# Editing a nanobody against nucleoid-associated protein F4038_02990

Target sequence: MFRPARSNKTRGQGVAGAGGFSPDMLRRAQELQTQLAEAQDELKEATVEASVGGGVVSVRLGGDHKLREVTIDPDVVDPDDTEMLQDLILAAVNEAQDRLEEMQQERMSGLTDGLSLPGLQ

Starting nanobody sequence: EVQVVESGGGLVQPGGSLRLSCAASGFSANASVLAFGWYRQAPGNQHERVAIIFIDGTTIYPDSVKGRFTISRDNAKNTGYLQMNSLKSEDTAVYYCAAYIRGDSLSKYWGQGTQVTVSS

Computed backbone of the complex, before any changes:
């Protein structure tokens, strides 16, 4: 069930400068653009870590979806049984991707909550 | 001496369920079971890994059993479990447990196998 939005236009809101560039609107747009660019750069540089098998394999994954580090305990390296190492690597990388997605969603949610939306919120 | 003993196999109709157990014993108190793995082999085929669980609770399944099989472990009993639901005739095989036991080094120990038969 939806209702028509209640319209209240008697307060003269939002029409000042609607057809042109005001110095305040341009400055605020430039500030937002800078904030978004900084947030995007921050997300690319952030990393997450995942460890599996009680710590025998660990990876660190960047916001650009590239692995930055892989650590493998020599105890799980066996040339005659590679399946365990394969599983450990698979699990570590998949967990790191999940953690990266969670971190990025939290940071984007915090960013949108922090924007001042009587101007943008 | 290290022993790995499977149990819980049997005959079941398609769509049925079975729970397999894998008890590891006979290793020193300073060692631990890093992982339990379940494997199966049907006549004329190579063996297939169907589940593995690590000491931290991480699990991995191939697509053939994902959503139907669940592996778990009880570290106090050094026992791993495989819950098999929605069984199909193609799940008929001898199921083997492997215990990966870490002491000074990592060693893999196999059980003797338990038969699972899915037939009407």

The target is nucleoid-associated protein F4038_02990 from the Terrabacteria group, or possibly one domain of it. Its site combines a glycine turn (G53, G54), nonpolar helix residues (M84, L88, A91) and an acidic stretch (D75, D78, D81, E83, D87). All structures and binding outcomes here are predicted, not measured.

Numbering is sequential along each chain and follows no antibody scheme. Below, residues belong to the binder unless marked as the target's. Each trial modifies the reference, the best design so far.

## Trial 1: F54->V + I60->R + Y100->F

This variant is predicted to bind more loosely than the starting reference. In CDR2, F54 rests against target G53, M84 and L88, and I60 against target D87, while Y100 in CDR3 meets target M84. The variant has no reliable pose. Valine may cover too little nonpolar surface, but the edits cannot be separated.

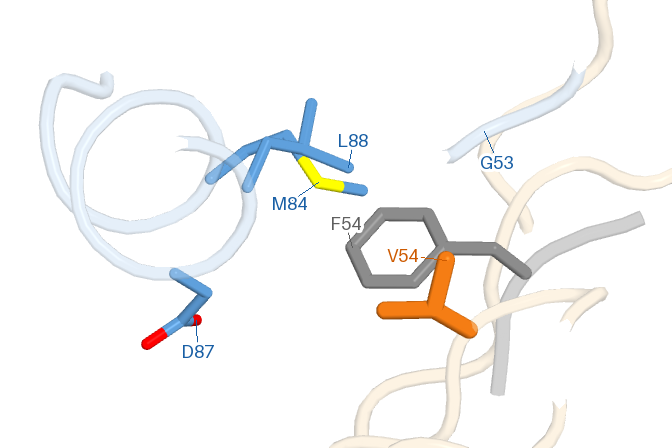
F54->V near target G53, M84, D87 and L88, with the old side chain gray, the new one orange and target residues blue. The close-ups each come from a single predicted structure, whose polar contacts are dashed; the text counts only contacts that most of the models share.

## Trial 2: S107->P

The prediction rates S107->P about neutral for binding. In CDR3, S107 has no stable contact, and proline only grazes target D75. Framework Y39 gains a hydrogen bond to target D81, while K108 moves its salt bridge from target D81 to target D78. These changes may balance out, and the reference stands.

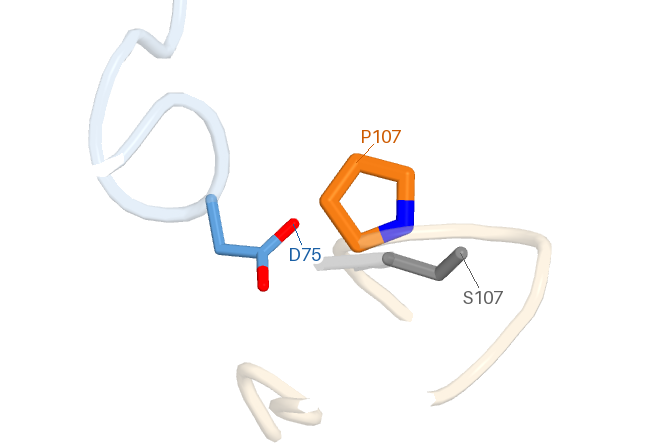
S107->P near target D75, with the old binder overlaid on the new pose.

## Trial 3: A31->F

When A31->F is introduced, predicted binding improves. Neither residue at this CDR1 position touches the target consistently, so the contacts do not explain the gain. The variant becomes the reference.

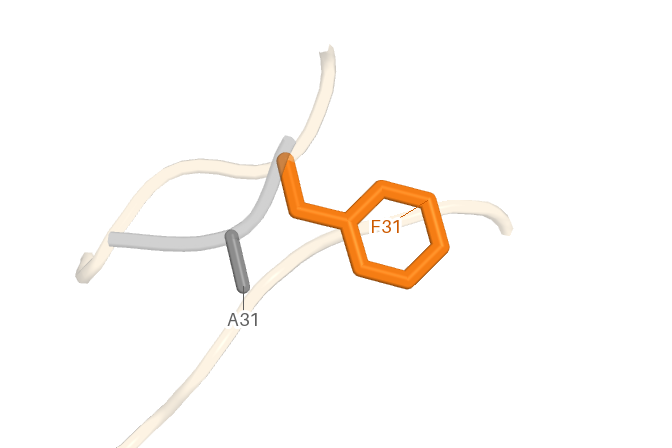
A31->F, with no target residue close enough to draw.

## Trial 4: L34->N + D56->H + Y100->M

Judged against the reference, this set greatly diminishes predicted binding. L34 in CDR1 lies against target V56, and Y100 against target M84. D56 in CDR2 nestles against target V52, G53 and G54, hydrogen bonding to the glycines' backbone. No dependable pose remains, and disruption at any of these positions could be responsible.

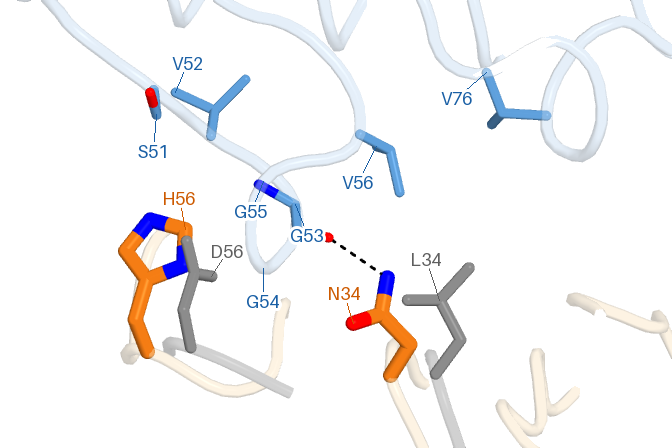
D56->H + L34->N near target V52, G53, G54 and V56.

## Trial 5: D56->I + T58->S + Y100->F

Computed binding is much weaker for this combination. Isoleucine cannot reproduce side-chain hydrogen bonds from D56 to the target's glycine turn. T58 in CDR2 only brushes target V52, G53 and A91, and phenylalanine retains the ring of Y100. The D56 edit is thus a plausible cause, although it is not isolated and the variant cannot be placed with confidence.

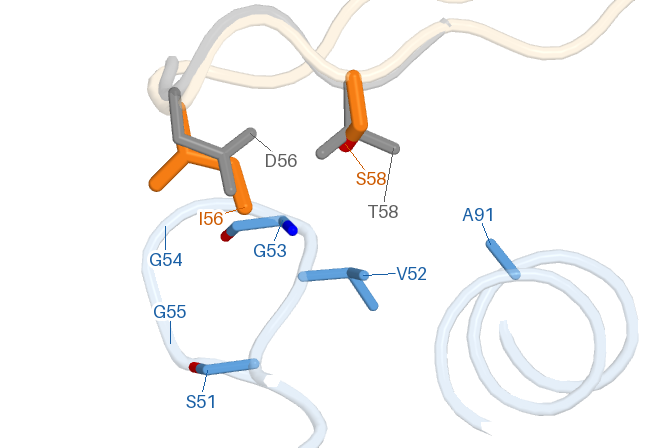
D56->I + T58->S overlaid on the reference pose, near target V52, G53, G54 and A91.

## Trial 6: D56->Y

The D56->Y variant is expected to bind far more loosely than the reference. This edit alone leaves no credible pose. Glycines expose the target's backbone to a short hydrogen-bonding side chain such as aspartate, and tyrosine is probably too bulky to take its place.

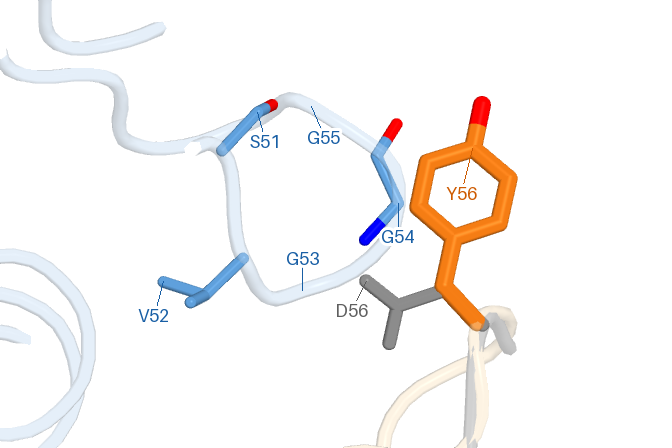
D56->Y overlaid on the reference pose, beside target S51 through G55.

## Trial 7: Y100->I

The prediction makes Y100->I a loss for binding. Y100 leans on target M84, whereas the isoleucine variant finds no reliable placement. In this reference, the shorter, branched side chain may provide too little contact to hold the pose.

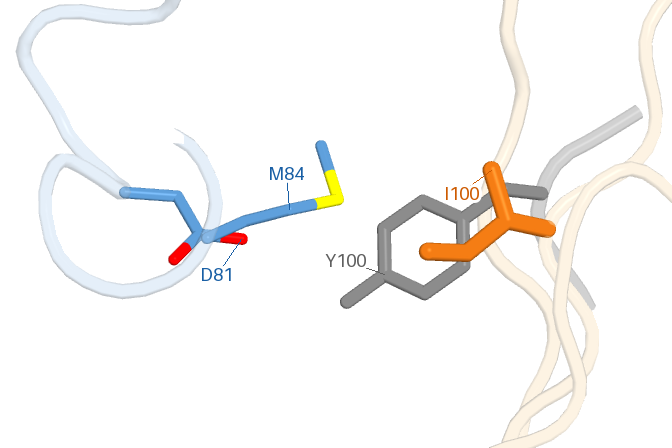
Y100->I near target D81 and M84.

## Trial 8: L34->M + I55->H + L106->H

When these edits enter the reference, modelled binding weakens. M34 keeps the contact with target V56 and reaches target V76. In CDR2, H55 settles against target G54, which I55 only skims. However, H106 in CDR3 gives up the leucine's contact with target D75, F54 leaves target M84, and D56 loses its hydrogen bond to target G53. The added contacts apparently do not offset these losses.

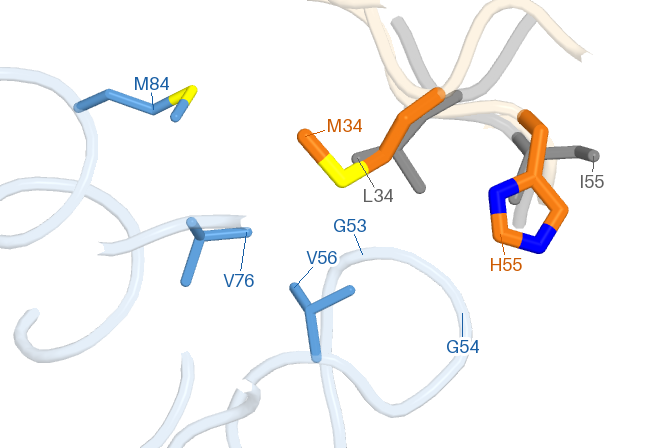
L34->M + I55->H near target G53, G54, V56 and V76.

## Trial 9: I52->F + D56->Y + T58->S

Compared with the reference, this set sharply reduces predicted binding. I52 in CDR2 has no persistent contact and T58 only marginal ones, while D56 holds the target's glycine turn. The variant has no trustworthy pose, and D56->Y, given its effect alone, could be enough to explain that.

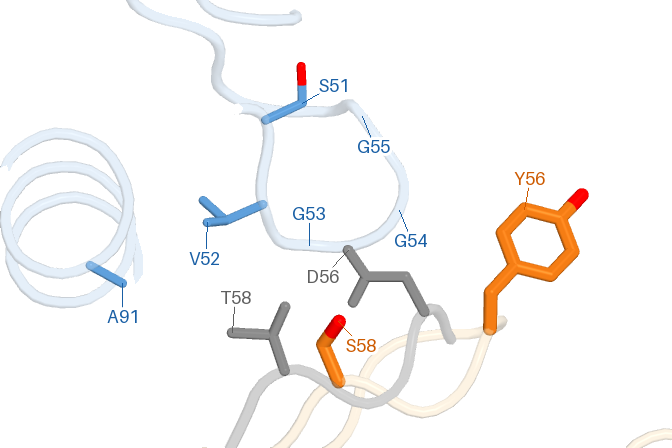
D56->Y + T58->S near target V52, G53, G54 and A91.

## Trial 10: I60->F + S105->G + S107->P

Computed binding is tighter, and all three edits carry forward. I60 contacts only target D87, whereas F60 also covers target L88 and A91, nonpolar surface that suits an aromatic ring. CDR3 positions 105 and 107 have no stable contact before or after.

The pose also shifts. Y39 gains a hydrogen bond and framework R49 a salt bridge to target D81, while K108 loses its bridge there. Y100 gains a hydrogen bond to target D78. F60 offers the most direct explanation, but no variant isolates it.

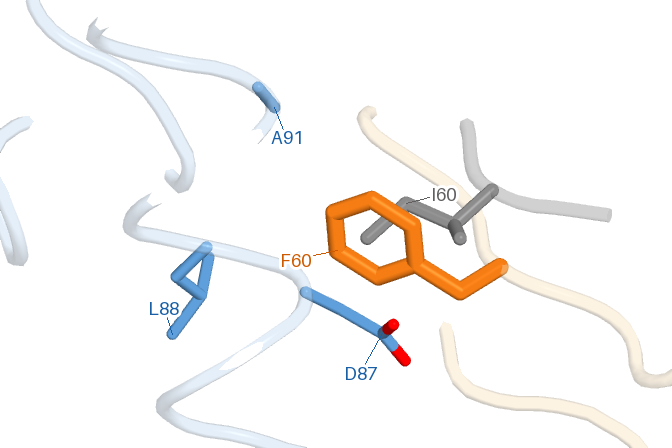
I60->F near target D87, L88 and A91.

## Trial 11: N30->G

The N30->G variant is predicted to bind more loosely than the new reference. Neither residue at this CDR1 position engages the target steadily. R49 gains contact with target E83, which does not explain the decline.

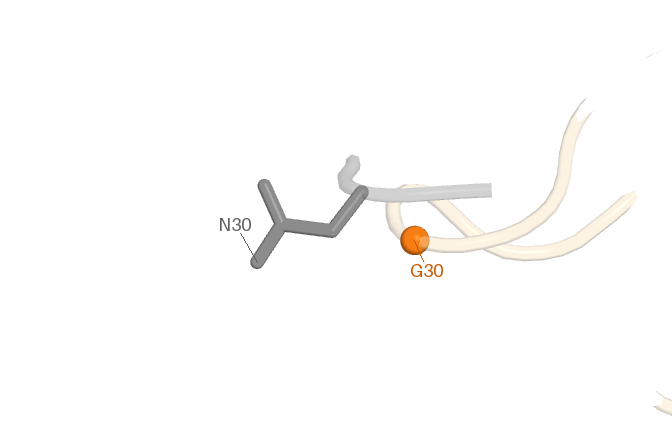
N30->G, with no target residue near enough to show.

## Trial 12: D56->S + Y100->N + K108->Y

This combination counts as a large loss in predicted binding. Besides replacing D56 at the glycine turn, it removes the Y100 ring from target D78 and M84, and the K108 charge that pairs with target D78. No convincing pose remains, and each edit's share is unknown.

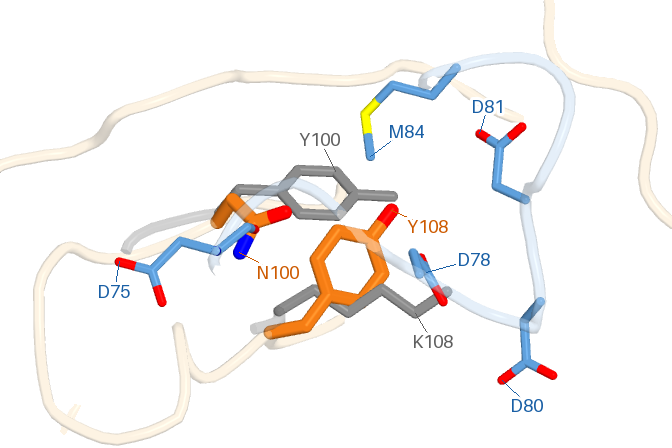
Y100->N + K108->Y overlaid on the reference pose, near target D78, D81 and M84.

## Trial 13: N30->G + S32->T + Y100->I

When these edits are introduced, predicted binding improves, and the variant becomes the reference. CDR1 positions 30 and 32 still lack steady contacts. I100 stays against target M84 but gives up the tyrosine's contacts with target D78. K108 gains packing and a salt bridge with target D81, while R49 loses its bridge there and meets target E83. R102 in CDR3 loses its bridge to target D73.

N30->G and Y100->I are each unfavorable alone, the latter in an earlier reference. Their effects appear to depend on the surrounding sequence, and the gain cannot be assigned to any one edit.

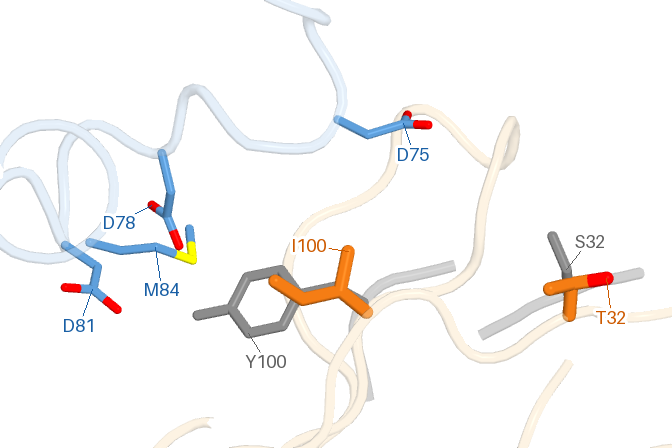
Y100->I + S32->T, shown with target D75, D78, D81 and M84.

## Trial 14: F54->S + F60->R + G105->H

Judged against the reference, these edits greatly diminish modelled binding. F54 and F60 together cover target M84, L88 and A91, while G105 only grazes target D75. The variant has no dependable pose. Polar replacements probably suit the nonpolar patch poorly, even though arginine could in principle pair with target D87.

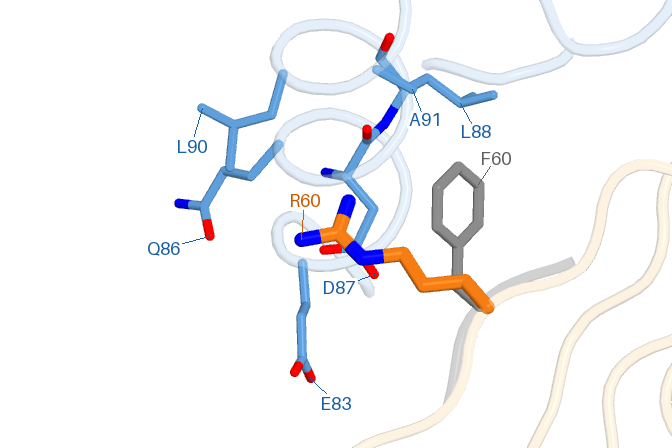
F60->R overlaid on the reference pose, near target D87, L88 and A91.

## Trial 15: I52->K + F60->Y + K108->I

Computed binding is far weaker for this set. In the reference, I52 now sits against target M84, F60 lies along the target's helix, and K108 bridges target D78 and D81. The edits bring a charge and a hydroxyl to largely nonpolar surface and remove a charge from the acidic loop. Any of these could explain why no reliable pose emerges.

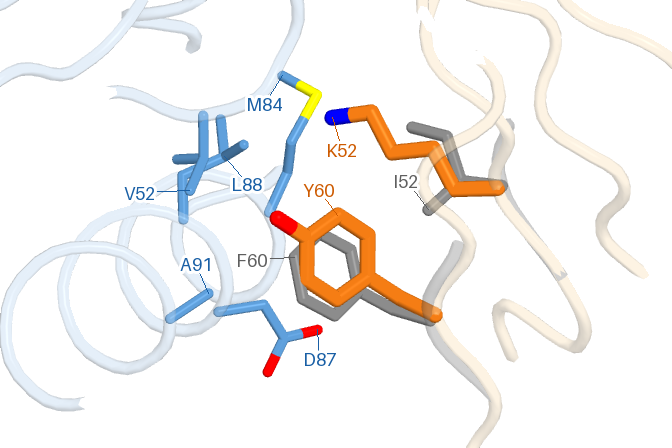
F60->Y + I52->K overlaid on the reference pose, near target M84, D87, L88 and A91.

## Trial 16: F54->V + I100->L + K108->S

The prediction marks this set as a large loss for binding. F54 and I100 both touch target M84, and the edits shrink one and reshape the other. Serine cannot replace the K108 salt bridges to target D78 and D81. The variant cannot be placed confidently, and the causes remain entangled.

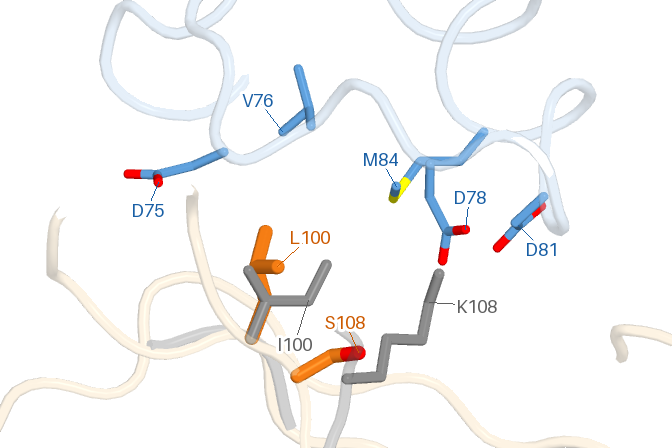
K108->S + I100->L overlaid on the reference pose, near target D78, D81 and M84.

## The final design

The best design comes from trial 13 and carries N30->G + A31->F + S32->T + I60->F + Y100->I + S105->G + S107->P. Its predicted binding is far better than the start's, with moderate confidence in the modelled interface.

Final sequence: EVQVVESGGGLVQPGGSLRLSCAASGFSAGFTVLAFGWYRQAPGNQHERVAIIFIDGTTFYPDSVKGRFTISRDNAKNTGYLQMNSLKSEDTAVYYCAAIIRGDGLPKYWGQGTQVTVSS

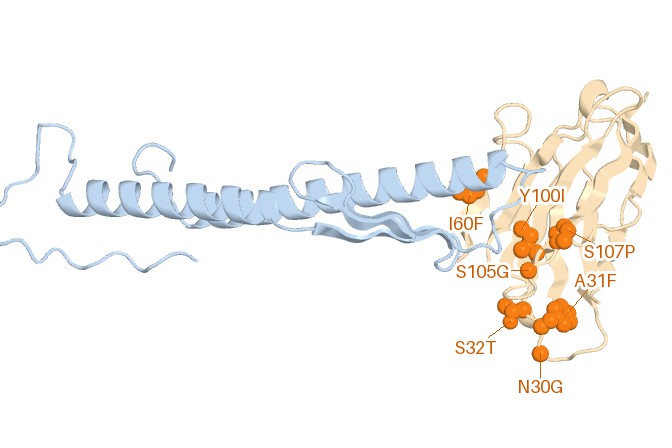
The final complex, with the target pale blue, the binder pale orange and side chains that differ from the start as orange spheres.

## What this target wants from a binder

At the target's glycine turn, the predictions favor the short, hydrogen-bonding D56. Every variant replacing it fares far worse, although only tyrosine is tested alone.

Over target M84, L88 and A91, they favor nonpolar cover from the rings of F54 and F60, supported by I52 and I100. Position 100 accommodates tyrosine or isoleucine depending on context. Nearby, L34 covers target V56.

At the acidic stretch, they favor positive charges and hydrogen-bond donors. K108 pairs with target D78 and D81, and R49 with target D87. Y39 hydrogen bonds to target D81, and the G103 backbone to target D75.

The predictions argue against replacing D56 and, on the evidence of combined edits only, against shrinking F54, putting charge at 52 or 60, or neutralizing K108. CDR1 edits without steady contacts move predicted binding in both directions, so such positions should not be assumed neutral.